The starting design is a 63-residue minibinder that lays its third helix and its tail across an ASCH domain-containing protein from Tessaracoccus.

Target sequence: MGGVDINTFWEHSRNGANLSPLAEWIGQRVRGTVPPPAVAFGQTPAEAEQLARAVLAGQKTTATSMLWQYDDDIPLPEMGDLAIVVDGAGTPRALILTTEVRVVPFSDVDEAHALGESASLEAWRNEQAAAATAADDGNHPLTPDTPMVLERYELLYPVSG

Starting design: SAEEALRYLISLAERRFGADSPLAKQYRESARELMAKDPSEETLEEFVANFYIFLRYERIRQR

Co-folded model of the target and the binder:
């Protein structure tokens, strides 16, 4: 069986997700006929494969970016945002809902957030330093005061048992 | 209007990714398919909002 296309995945996930507890506050986004964007985590197909698996396993529940990466064309994430996570082959695997967005200084990021994408708070800090170096054009060093954008996701589909 | 926003976003995708890029072509085709169904303003607004989310993920690749 080949990969399911985005529209078919959306129809299955919107119908199969356990949305009763969430329906009032996530509103019509879940009921819309337009599929959410198909997105990949990571920089390479191998990373996208690994990270999609982590989402499915409940191991990846958070994500981090830096406030300076956003502008008029790239708005901040919002609670209620939906996305379809694809794997390394581009196949849709998961429907996620953004349930929390915070902006806090780098030094204030807590272990609960860090454990949603890293093995420990210390590992998370090292990974963010590496990511900031890779993203930085020379004008945005990572410091304790750097505003970090923290997102928390819930896996809506497939429904975990 | 949502129709005007959609045309703007198609132009933006073409400028950002190149008119011949797979991403711009995919977005244009999805928009064309949507418009062929004579969508409501609410449906167009939803599509526009989803495109902005897509742009964020493409520009800010997270681990």
């Amino acid at each position: 069986m080949g990969g399911v296309d985005i529209n078919t995945f959306w129809e299955h996930s919107r119908n199969g997700a356990n949305l009763s507890p969430l329906a009032e506050w996530i509103g019509q986004r879940v009921r819309g006929t337009v599929p959410p964007p198909a997105v990949a985590f990571g920089q390479t197909p191998a990373e996208a494969e690994q990270l999609a698996r982590a989402v499915l396993a409940g191991q990846k529940t958070t994500a981090t970016s830096m406030l300076w990466q956003y502008d008029d064309d790239i708005p901040l994430p919002e609670m209620g945002d939906l996305a379809i996570v694809v794997d390394g082959a581009g196949t849709p695997r998961a429907l996620i809902l953004t349930t929390e967005v915070r902006v806090v200084p780098f030094s204030d990021v807590d272990e609960a957030h860090a454990l949603g994408e890293s093995a420990s708070l210390e590992a998370w800090r090292n990974e963010q330093a590496a990511a900031a170096t890779a993203a930085d054009d020379g004008n945005h060093p990572l410091t304790p005061d750097t505003p970090m954008v923290l997102e928390r996701y819930e896996l809506l589909y497939p429904v975990s048992g | 209007s949502a129709e005007e926003a959609l045309r703007y976003l198609i132009s933006l995708a073409e400028r950002r990714f190149g008119a011949d890029s797979p991403l711009a072509k995919q977005y244009r085709e999805s928009a064309r398919e949507l418009m062929a169904k004579d969508p409501s303003e609410e449906t167009l607004e939803e599509f526009v909002a989803n495109f902005y989310i897509f742009l964020r993920y493409e520009r800010i690749r997270q681990r």

The binder's third helix follows the target's loop from G32 to Q43 and also meets a second stretch, Y70 to P77. The tail reaches target G42, K60 and E151, while the first helix approaches target D73. All structures and effects on binding here are computed predictions, not measurements.

What do F to M at position 47 and F to W at position 54 do to predicted binding, given that the old residues rest on target V34 and P37, respectively? They enhance it, and this variant becomes the working design. Both new side chains keep those partners, and binder Q62 settles against target T64. The broader tryptophan ring may cover the proline better, but neither substitution is tested alone.

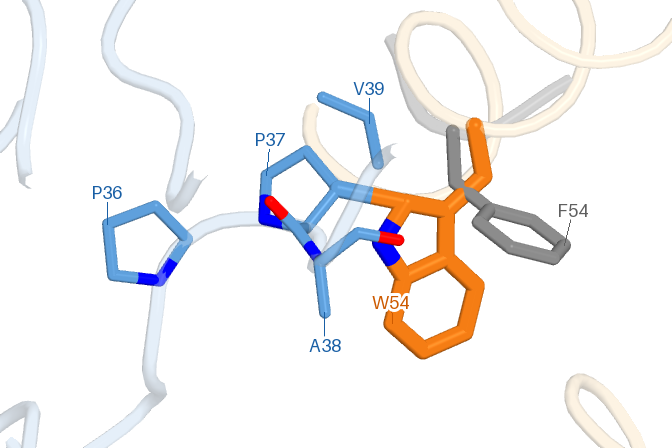
F to W at position 54 beside target P36 to V39, with the old side chain gray, the new one orange and target residues blue. These views use one predicted model apiece and draw its polar contacts as dashes; only those that persist from model to model count as bonds in the text.

Binder N50 hydrogen-bonds to the backbone of target P35 and leans on P37. Is a variant with N to S at position 50 predicted to bind worse than the working design? Yes, worse. Serine keeps the hydrogen bond but loses P37, probably because it is too short to serve both.

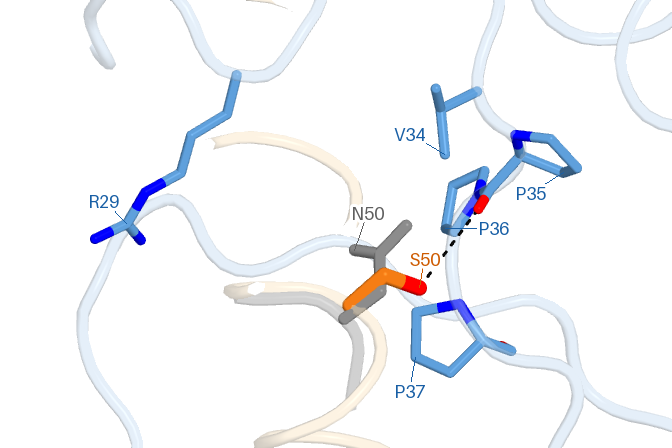
N to S at position 50, near target P35 and P37.

Binder Y8 hydrogen-bonds to target D73. Would Y to F at position 8 be expected to raise or lower binding? Neither: it stays about the same, and Y8 is retained. Without the hydroxyl, the ring only grazes D73, which suggests that this hydrogen bond contributes little.

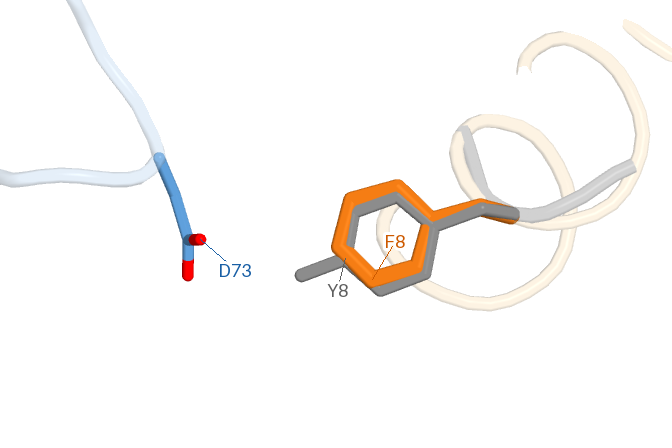
Y to F at position 8, with target D73.

Binder M47 rests on target V34, A49 brushes R29, and Y57 lies against V39 and F41 while hydrogen-bonding to Y153. Are M to L at position 47, A to R at position 49 and Y to F at position 57 a help, a hindrance or neither? A large predicted help, and all three enter the working design. L47 hardly reaches V34, but R49 forms salt bridges with target E78 and D81 and a hydrogen bond to the L76 backbone. F57 gives up the bond to Y153 and sits against V39, A40 and F41. Charge pairing and a nonpolar ring on a nonpolar patch are both plausible reasons, though their shares cannot be separated.

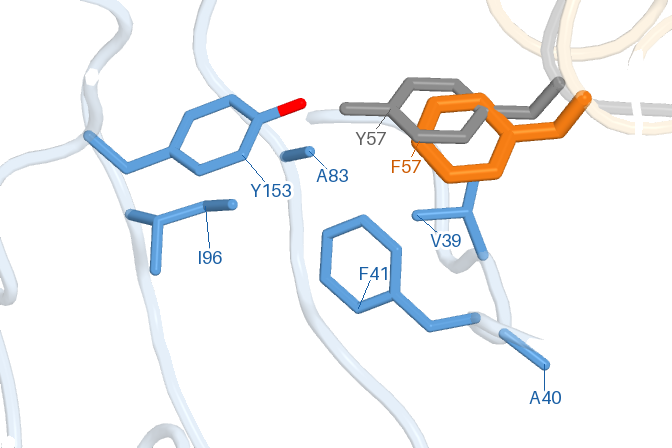
Y to F at position 57, among target V39, A40, F41 and Y153.

Binder F57 covers target V39 to F41, and the backbone of R63 hydrogen-bonds to target K60. Do F to R at position 57 and R to K at position 63 leave predicted binding intact? No, they impair it severely. K63 adds contacts with target L51, E117 and E127, but R57 keeps only V39, and binder W54 loses a hydrogen bond to the target's A38 backbone. Putting a charge on the nonpolar patch is the likelier cause.

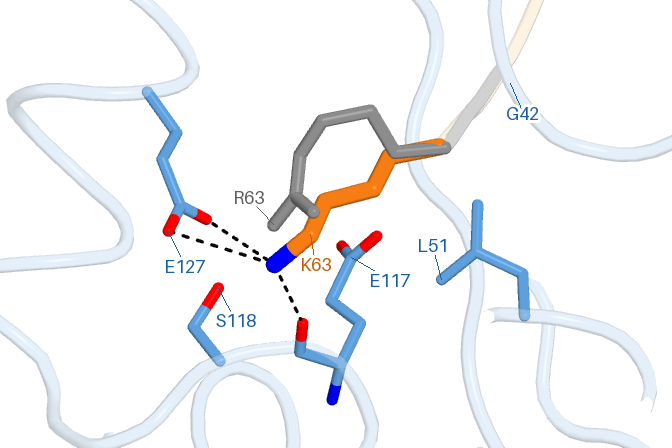
R to K at position 63, near target L51, E117 and E127.

Binder R56 lies against target Y70, I74 and P77, F57 against V39 to F41, and Q62 hydrogen-bonds to G42, T64 and E151. What is the verdict on R to Q at position 56, F to V at position 57 and Q to L at position 62? Highly detrimental in the prediction. The binder can no longer be placed reliably, so no new contacts can be read. Losing a long charged side chain, a ring and an amide together may remove too much support.

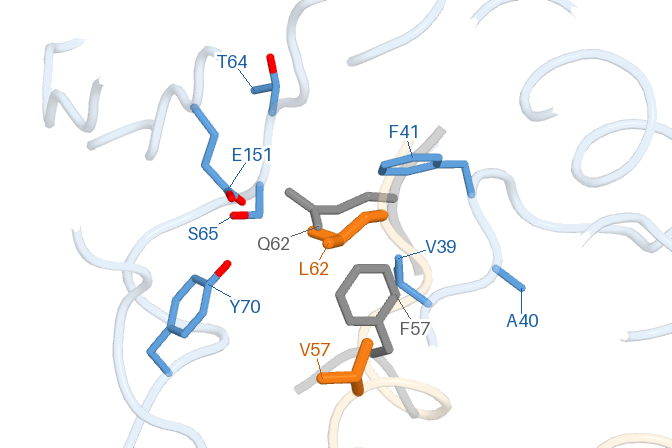
Q to L at position 62 and F to V at position 57, with target V39, F41, T64 and E151.

Binder L12 touches target D73, R16 pairs with D71 and D73, and F57 covers V39 to F41. What do L to Y at position 12, R to K at position 16 and F to A at position 57 do to modelled binding? They weaken it greatly. Neither Y12 nor K16 holds a lasting contact, and A57 reaches only V39. Lost charge pairing and lost nonpolar surface could both contribute.

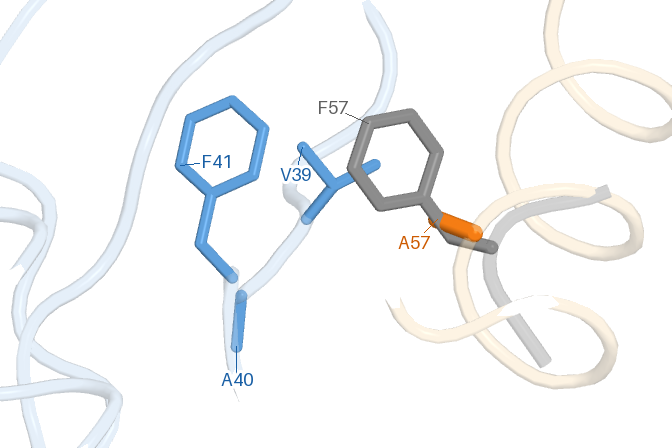
F to A at position 57, beside target V39, A40 and F41.

Binder L34 rests on target V34, R49 engages L76, E78 and D81, and R63 bonds to K60. Is a variant with L to K at position 34, R to K at position 49 and R to K at position 63 predicted to bind worse? Yes, far worse. K34 touches target T33 and V34, and K63 again gains partners, including E127. K49 keeps only D81 and lies near the positive target R29, while binder Y8 and L12 lose D73. Repulsion, or a lysine against a valine, may outweigh the added contacts.

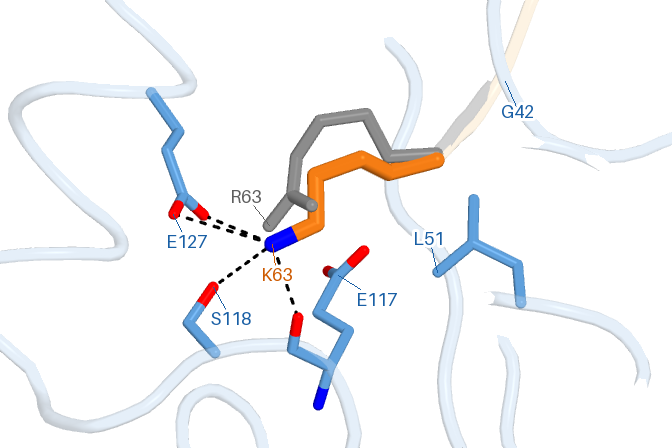
R to K at position 63, with target E117, S118 and E127.

Binder R32, in the second helix, has no consistent partner on the target. Would R to E at position 32 be expected to raise or lower binding? Lower it, most likely. E32 has no partner either, yet binder L34 and W54 lose their hold on target V34, P37 and A38. The effect appears indirect, perhaps because reversing the charge alters how the helices sit.

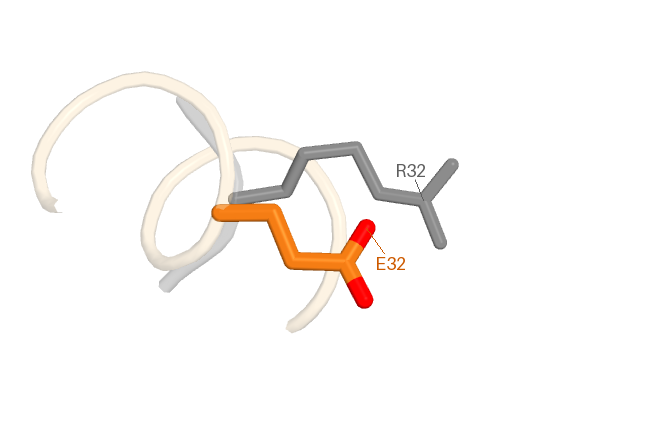
R to E at position 32, with no target residue close enough to draw.

Binder L34 touches target V34, R59 touches I74, and Q62 hydrogen-bonds to G42, T64 and E151. Do L to K at position 34, R to Q at position 59 and Q to M at position 62 help, hinder or do neither? They are a major predicted hindrance, leaving the binder's placement uncertain. Methionine, like leucine earlier, lacks glutamine's hydrogen-bonding amide. That may matter, but the other substitutions could also be responsible.

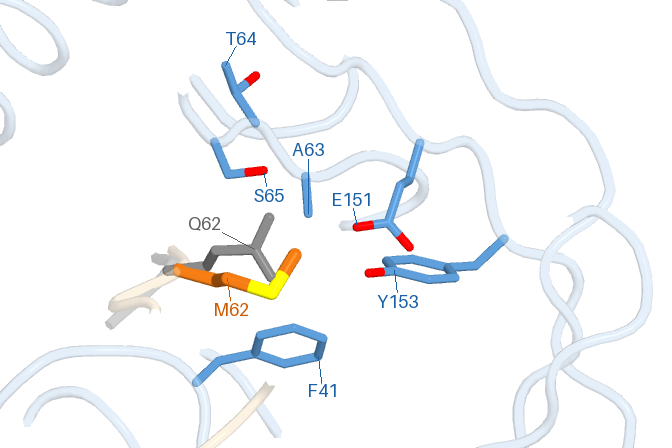
Q to M at position 62, near target T64, S65 and E151.

Binder N50 engages target P35 and P37, and R63 bonds to K60. Does predicted binding survive N to Q at position 50 and R to H at position 63? No, it falls sharply. H63 preserves the backbone bond, whereas Q50 lies against P36 and P37 without bonding to P35. Binder W54 also loses its bond to target A38. The extra methylene may carry the amide past its partner.

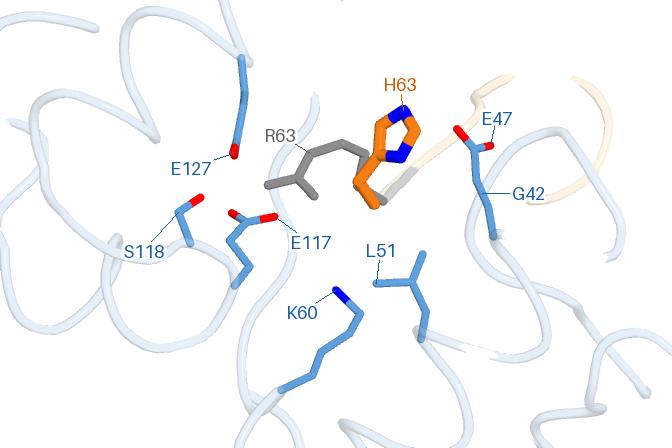
R to H at position 63, with target E47, K60 and E127.

Binder R49 bonds to the target's L76 backbone and pairs with E78 and D81, while N50 holds P35 and P37. What is the verdict on R to K at position 49 with N to T at position 50? Detrimental, as modelled. T50 keeps both partners and K49 keeps the salt bridges, but the L76 bond and the close fit against E78 disappear. Arginine's broader head may suit this spot better, although threonine could also carry a cost.

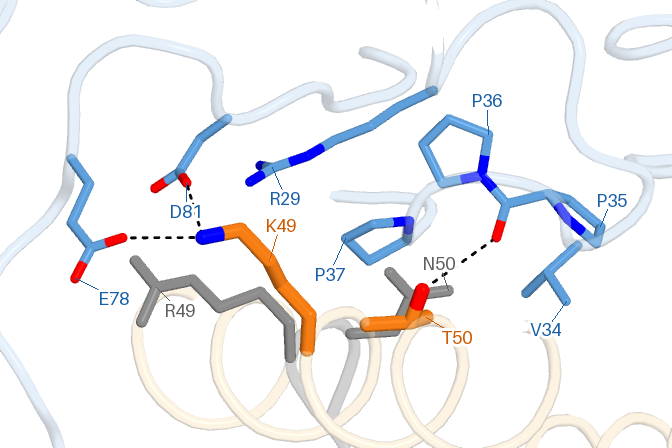
N to T at position 50 and R to K at position 49, with target P35, P37, E78 and D81.

Binder Y52 lies against target D73 and P75, and I60 against Q69 and Y70. What do Y to M at position 52 and I to R at position 60 do to predicted binding? They impair it greatly, and the binder shifts on the target. M52 keeps only P75, while R60 moves to S65 and pairs with E151. The new salt bridge apparently fails to make up for the lost packing.

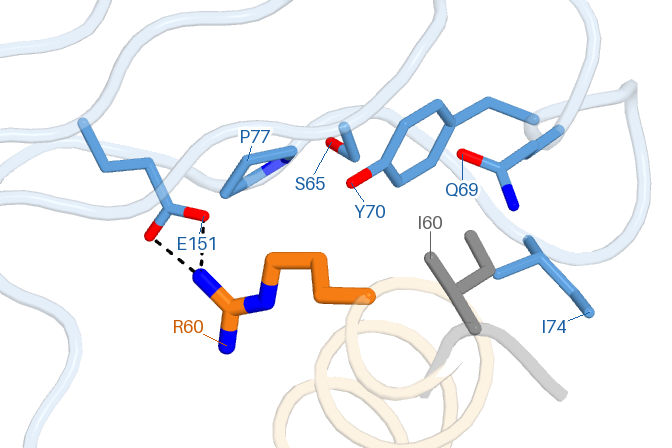
I to R at position 60, among target S65, Q69, Y70 and E151.

In the current working design, N50 still engages target P35 and P37. Is N to S at position 50 predicted to bind worse in this setting? Yes, worse here too. This time serine keeps P37 and loses the P35 hydrogen bond, again suggesting that it struggles to do both jobs.

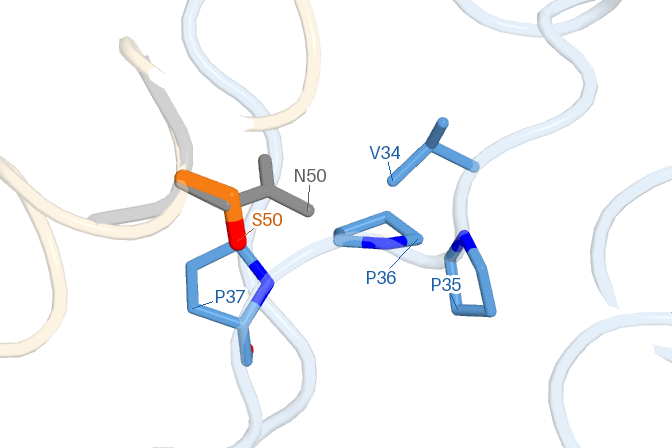
N to S at position 50, beside target V34 to P37.

Binder A5, in the first helix, makes no regular contact with the target. Would A to E at position 5 be expected to raise or lower binding? Raise it, most likely, and E5 joins the working design. Glutamate finds no partner either, and binder Y8 and Y52 stop pressing against target D73, so the contacts do not explain the gain.

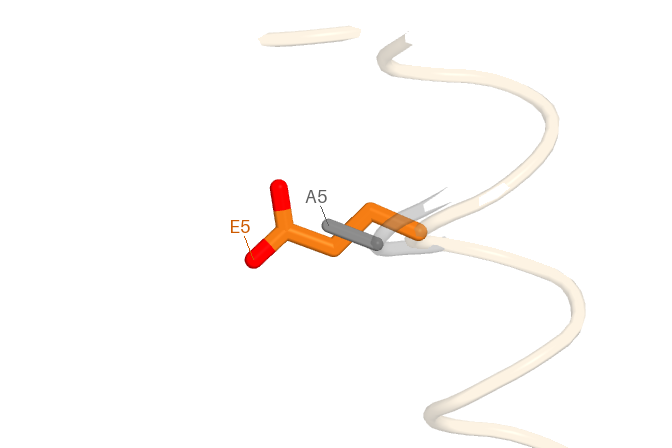
A to E at position 5, with no target residue close enough to draw.

Binder Y8 and L12 both meet target D73, and N50 holds P35 and P37. Are Y to R at position 8, L to V at position 12 and N to S at position 50 a help, a hindrance or neither? A large predicted hindrance. R8 forms a salt bridge with D73 and V12 still touches it, but S50 only skims the prolines, and binder W54 loses target P37 and A38. A looser grip on this loop may account for part of the drop.

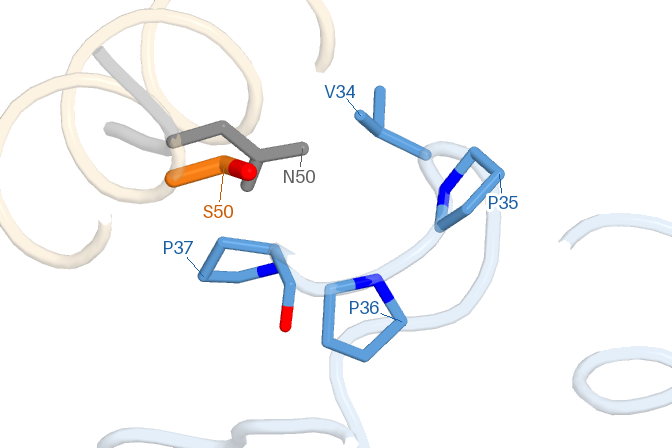
N to S at position 50, with target P35, P36 and P37.

Does Y to R at position 8 alone, replacing the tyrosine that hydrogen-bonds to target D73, leave predicted binding intact? No, it impairs it severely. R8 pairs with D73, but binder R16 loses its salt bridges to D71 and D73. Since phenylalanine is tolerated here, the ring may matter, or a second arginine may compete for the same acidic patch.

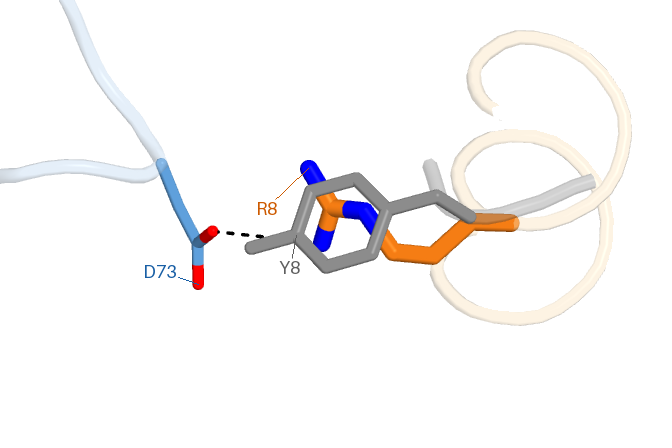
Y to R at position 8, with target D73.

Binder N50 holds target P35 and P37, and I60 fits against S65, Q69 and Y70. What is the verdict on N to S at position 50 with I to L at position 60? Detrimental in the prediction. S50 loses the P35 bond, L60 loses S65, and binder R16 loses its salt bridges. Serine is unfavorable by itself, so leucine's own effect remains unclear.

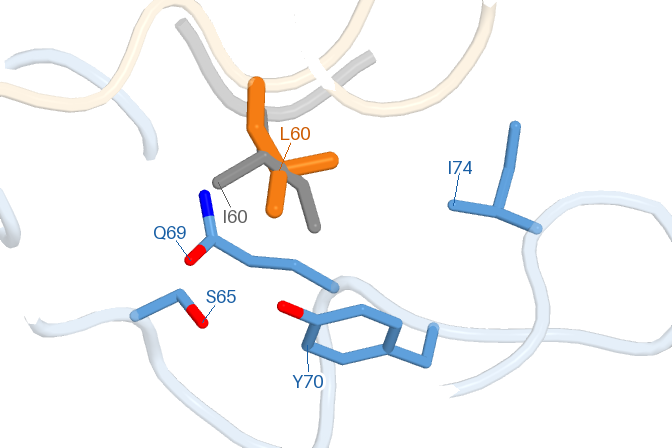
I to L at position 60, near target S65, Q69 and Y70.

The best design overall carries E5, L47, R49, W54 and F57. It is predicted to bind far better than the start, with a confidently modelled interface.

Final design: SAEEELRYLISLAERRFGADSPLAKQYRESARELMAKDPSEETLEELVRNFYIWLRFERIRQR

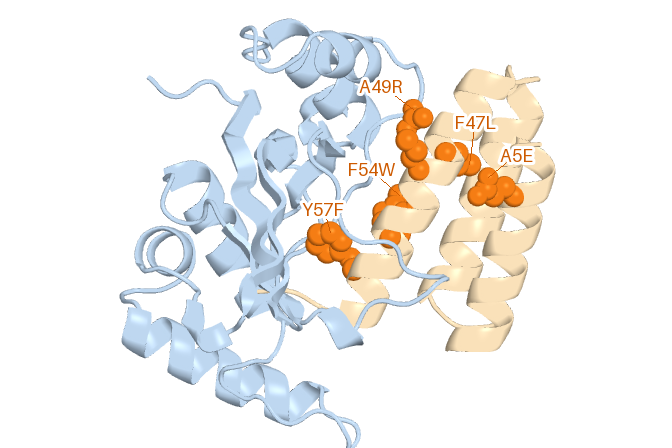
The final complex, with the target pale blue, the binder pale orange and the side chains that differ from the start as orange spheres.

The predictions favor a third helix fitted closely to the target's P35 to F41 stretch: asparagine at binder position 50 to bond with the backbone, tryptophan at 54 over P37, and a nonpolar ring at 57 against V39 and F41. They also favor keeping Y52, R56 and I60 against the target's Q69 to P77 stretch, glutamine at 62 near E151, and R16 at the acidic D71 and D73. Of these, only N50 is tested alone. Arginine at 49 appears preferable to lysine, although the final model shows it near target R29 without its earlier salt bridges.

Away from the interface, the predictions prefer glutamate at binder position 5 and arginine at 32, for reasons that remain unclear. They disfavor serine at 50 and arginine at 8 and, less certainly, small or charged residues at 57 and nonpolar ones at 62. Above all, they discourage adding a salt bridge at the expense of packing or charge pairs already in place.